Biochemist: The target is a DUF306 domain-containing protein from Cellvibrio, and our binder is a nanobody.

Target sequence: MNTRFLLYITIGLMSLTGCAHKNTSTAELVNTYWKLVEIKGTAVAVSDNQREPHMVLNAEQRVAGSDGCNRLMGGYQLSGDSLQFTQMASTRMACLQGASQADLIGVTLPQTARYAIQGEQLELRDASGAIIARFKAVALP

Starting nanobody: QVQLVETGGGLVQPGGSLRLSCTASGFTSSDFLMTWYRQAPGKQRELVAVIFILSGKKNYTDSVRGRFTISRDNTKNMVYLQMNSLKPEDTAVYYCNVGYGDSWGQGTQVTVSS

In silico complex, binder last:
């Protein structure tokens, strides 16, 4: 029996465990306020007196947001890195500014097939693998 | 139609605290989130804090993280913003919003100056 040998192994294991820097800097897809920063390769403009384009996904498989003009709403299905929006609809208010950007957002988001998150950045890709949208997370506490 | 009333603003010295309250009426029970925004003179309205209604998760813009706390009354459609360690750059009119409504209240003025 070698108690000194077991102590070295224990210290080594505790040091490796204690030195594991669990940094959860990667945002979660669900329960995150995702600010839209790029749509179909074009930087998003934010209009004065309009809500910034964004989306949120809740824990009940629903999505909501704004295209800067109109409210967006629908459901989503999530499996691994596959993401599909379902039954997406929008309100139909007249846009003072950003109507073409809002229309582009409305037709683009339903094309989503996959997602990837790195840090606070979210990328959506269509079925061909092309990036169709980029979002940035609003920081969590 | 949603009606929003913000209260609790005022004049405070740097390092001070204020607690804002928002009452909301006339909306549906299935809204996703409640938010605080602020607007300083000559600037765009900016997001400050979010609370998700179902999960209770909270999101904050970087400039207020660690100083401001959003909360809600679990039995009412009321939201609060506790603001600590206030700085002159926090000077703005503060607005709340519920869900994705286009209606805004008059807001409540927060002024941080010596």

Where is the site?

Structural biologist: It spans target strands carrying H54, V56 and A64, plus neighboring loops and the C-terminal tail. Numbering is sequential along each chain, not an antibody scheme. All structures and binding outcomes here are computed, not measured. Each variant is compared with the template, the best design so far.

Biochemist: What happens to affinity with F to L at position 52, in CDR2?

Structural biologist: Predicted affinity falls. F52 lies against target N31, T32 and V56. Leucine loses T32, suggesting the broader ring covers this patch better.

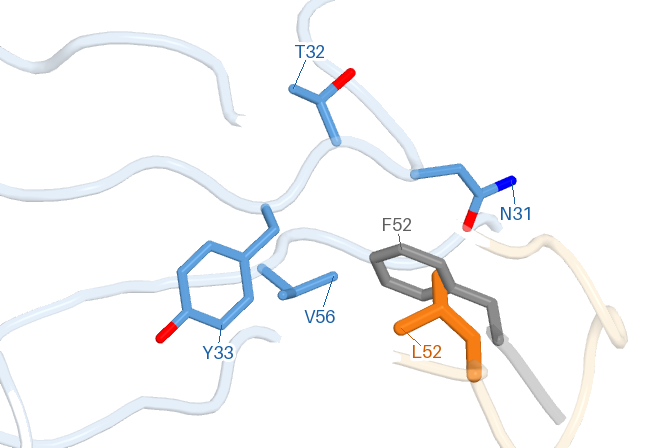
F to L at position 52 near target N31, T32 and V56, with the old side chain gray, the new orange and target residues blue. Only one of the repeated predictions is pictured each time, with dashes for its possible hydrogen bonds; only those that persist from model to model count as bonds in the text.

Biochemist: Would S to L at position 55 plus K to W at 58 hurt?

Structural biologist: Yes, it's predicted to hurt badly, leaving no reliable placement. In CDR2, S55 hydrogen-bonds to target N31, which leucine's side chain cannot do, while K58 only grazes the tail. Either swap could be responsible.

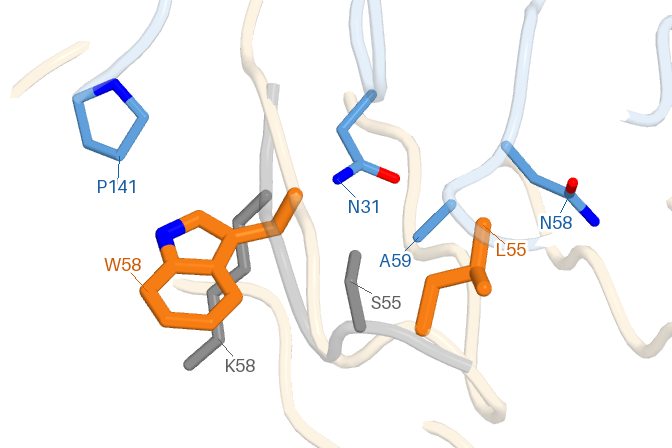
S to L at 55 and K to W at 58, overlaid on the template's pose, near target N31 and P141.

Biochemist: What if we go with Y to W at position 100, in CDR3?

Structural biologist: Modelled binding gets much weaker, and the pose becomes uncertain. Y100 rests against target R51, H54, V56, A64, G65 and R71, where tryptophan may be too bulky.

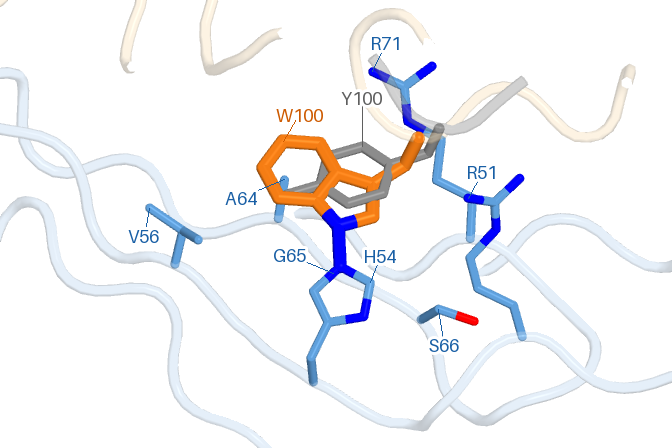
Y to W at position 100 amid target R51, H54, A64, G65 and R71.

Biochemist: How does affinity respond to L to K at position 54?

Structural biologist: Predicted affinity rises. This CDR2 leucine touches target E60. Lysine keeps that contact and adds a salt bridge, the likely benefit. This becomes the template.

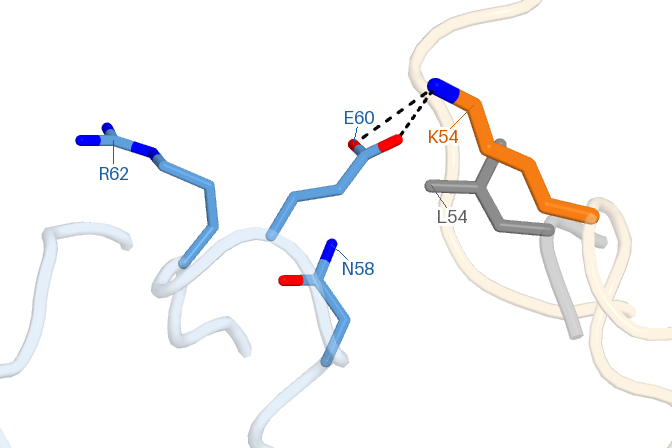
L to K at position 54 beside target N58, E60 and R62.

Biochemist: Would F to M at position 32, in CDR1, hurt?

Structural biologist: Yes, severely in the prediction, with no dependable pose. F32 nestles against target N58, R62, V63 and A64. Flexible methionine probably cannot replace that flat, rigid surface.

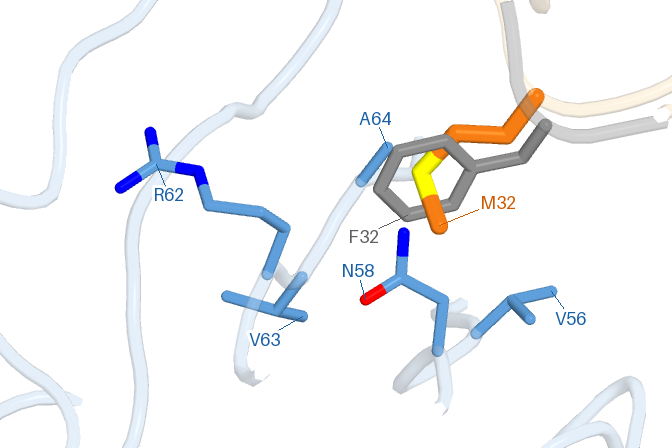
F to M at position 32 near target N58, R62, V63 and A64.

Biochemist: What happens to binding with Y to A at position 100?

Structural biologist: It's expected to improve greatly. Alanine gives up tyrosine's contact with target R71, keeps A64 and G65, and hydrogen-bonds to R51 through its backbone. A smaller residue may let the loop settle better. The template now carries K54 and A100.

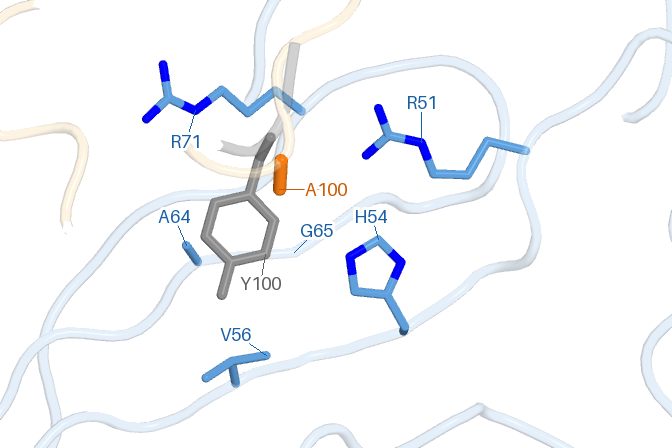
Y to A at position 100 near target R51, A64, G65 and R71.

Biochemist: And affinity with A to Q at position 100?

Structural biologist: Computed affinity falls. Glutamine keeps alanine's contacts and adds a hydrogen bond to target H54, though binder Y37 loses contact with target Y33. Its length may cost more than the bond repays.

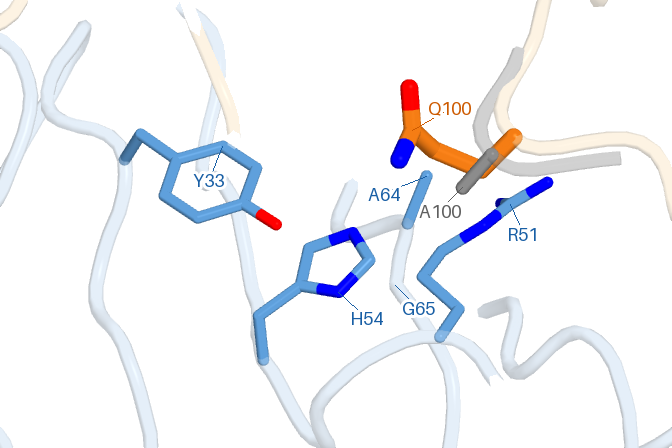
A to Q at position 100 near target R51, H54, A64 and G65.

Biochemist: Would L to K at position 33 plus G to S at 101 hurt?

Structural biologist: Yes, it's predicted to hurt greatly, and no convincing pose emerges. In the template, CDR1's L33 touches target V56, and the backbone of CDR3's G101 hydrogen-bonds to target R51. This pair alone cannot apportion blame.

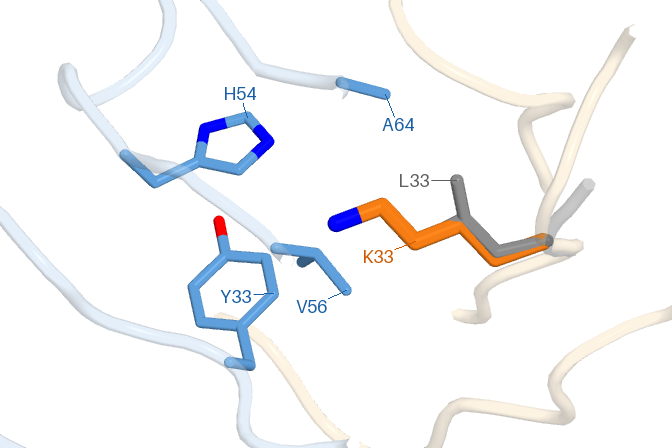
L to K at 33, from the two-swap variant overlaid on the template's pose, near target Y33, H54, V56 and A64.

Biochemist: What about G to S at position 101 by itself?

Structural biologist: Modelled binding gets much weaker. The backbone bond to target R51 survives, while binder Y37 loses target Y33 and binder N59 loses its bond to target N31's backbone. These shifts don't clearly explain so large a drop.

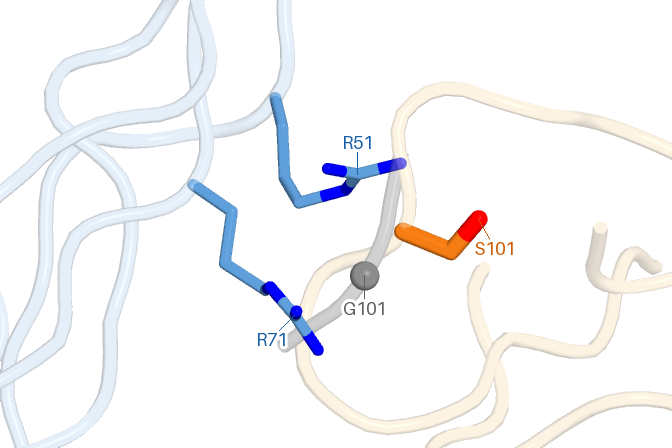
G to S at position 101 near target R51 and R71.

Biochemist: What happens to affinity with A to D at position 100 plus G to S at 101?

Structural biologist: Predicted affinity rises. Both backbones still bond to target R51. Aspartate loses A64 but adds a salt bridge to R51 and hydrogen bonds to H54 and G65's backbone. Since serine alone was unfavorable, this short acid probably drives the gain, though it is untested without serine. Both swaps join K54 in the template.

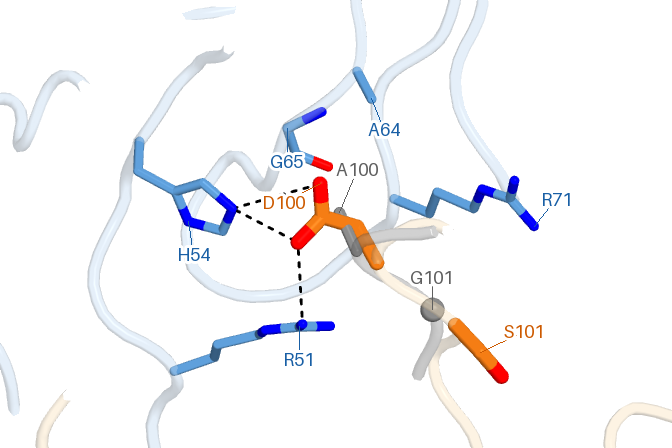
A to D at 100 and G to S at 101 near target R51, H54 and G65.

Biochemist: Would L to K at position 33 hurt this template?

Structural biologist: Yes, heavily by prediction, with no trustworthy placement. L33 now only brushes target V56 and A64, so lost contact explains little. A charge may be unwelcome beside those nonpolar residues.

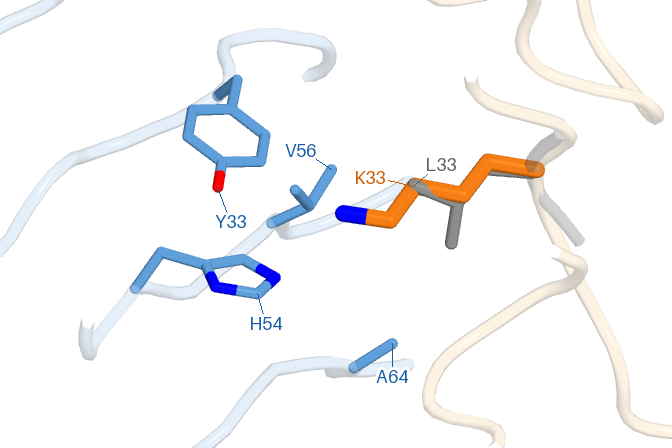
L to K at 33, overlaid on the template's pose, near target V56 and A64.

Biochemist: What if we go with D to Y at position 102, in CDR3?

Structural biologist: Binding is expected to weaken. D102 hydrogen-bonds to target T91 and R71's backbone, and touches M93. Tyrosine keeps M93 and bonds to N70's backbone instead, apparently a poor trade.

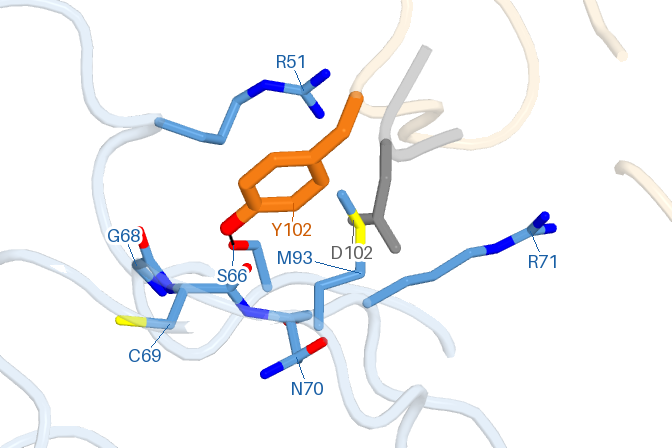
D to Y at position 102 near target N70, R71 and M93.

Biochemist: How does affinity respond to S to E at position 30?

Structural biologist: Predicted affinity holds steady. Neither residue makes lasting target contact from this CDR1 position, so the template stays.

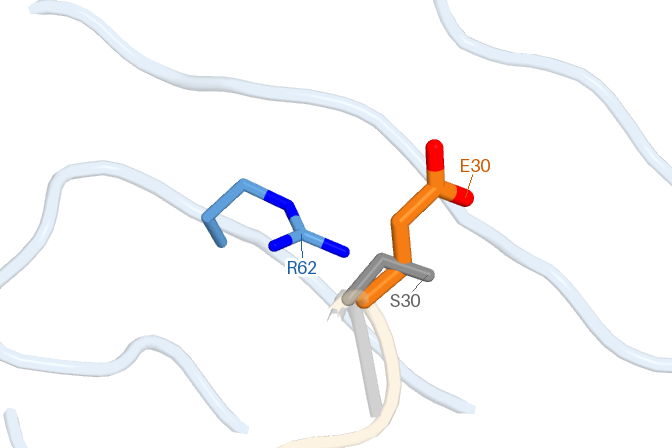
S to E at position 30 with target R62.

Biochemist: Would F to Y at position 32 plus N to L at 59 hurt?

Structural biologist: Yes, it's predicted to hurt. Tyrosine leaves phenylalanine's patch and merely grazes target R71. In CDR2, leucine touches more of the target, including T32 and P141, but loses asparagine's bond to N31's backbone. Either loss could matter.

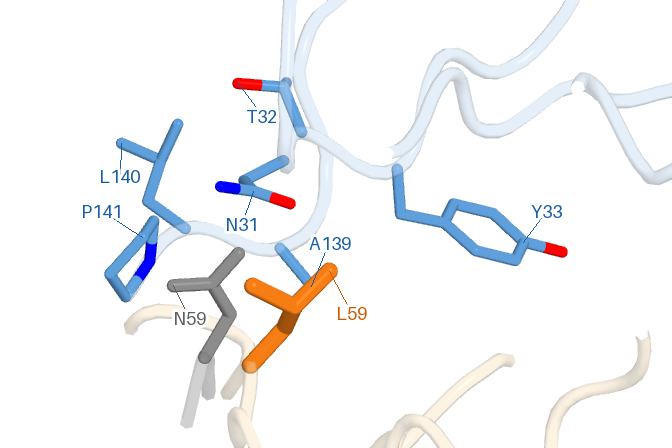
N to L at 59, from the two-swap variant, near target N31, T32, A139, L140 and P141.

Biochemist: What happens to binding with D to L at position 102?

Structural biologist: Modelled binding gets weaker. Leucine touches target N70, T91 and M93 but forfeits both of aspartate's hydrogen bonds. As with tyrosine, nonpolar contact seems not to replace them.

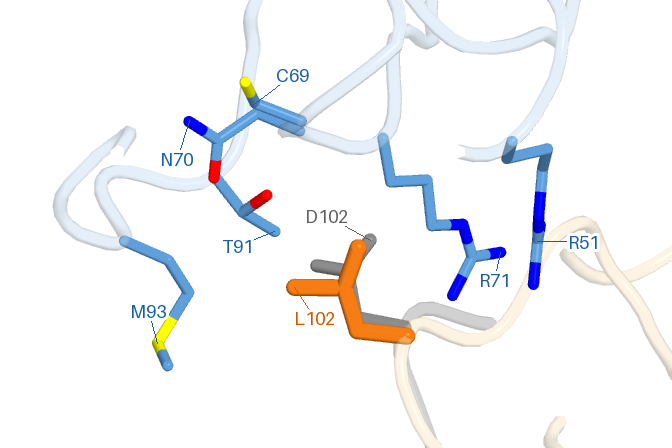
D to L at position 102 near target N70, R71, T91 and M93.

Biochemist: Which design is best overall?

Structural biologist: The one carrying K54, D100 and S101. It has a confidently modelled interface and is predicted to bind far better than the start.

Final sequence: QVQLVETGGGLVQPGGSLRLSCTASGFTSSDFLMTWYRQAPGKQRELVAVIFIKSGKKNYTDSVRGRFTISRDNTKNMVYLQMNSLKPEDTAVYYCNVGDSDSWGQGTQVTVSS

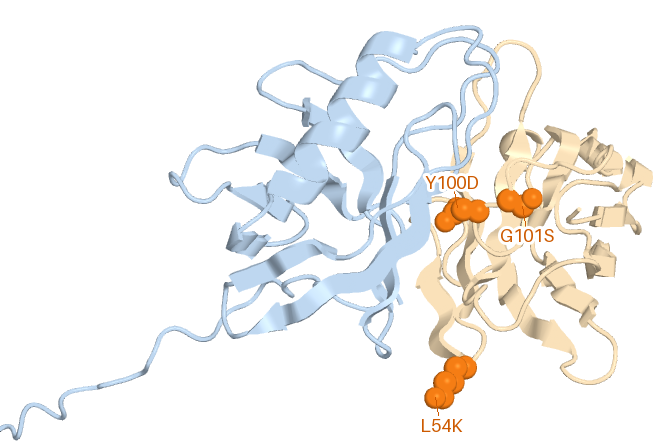
The final complex, with the target pale blue, the binder pale orange and side chains changed from the start as orange spheres.

Biochemist: So what does this target want from a binder?

Structural biologist: The predictions favor phenylalanine at binder positions 32 and 52, covering the surface around target V56, and complementary charges nearby: lysine at 54 for target E60, and aspartate at 100 for target R51 and H54. Aspartate at 102 suits target T91 and R71's backbone. S55 and N59 seem worth keeping, though neither was changed alone, while position 30 looks tolerant.

They disfavor long or bulky residues at 100, lysine at 33, and tyrosine or leucine at 102. Serine at 101 is supported only alongside D100.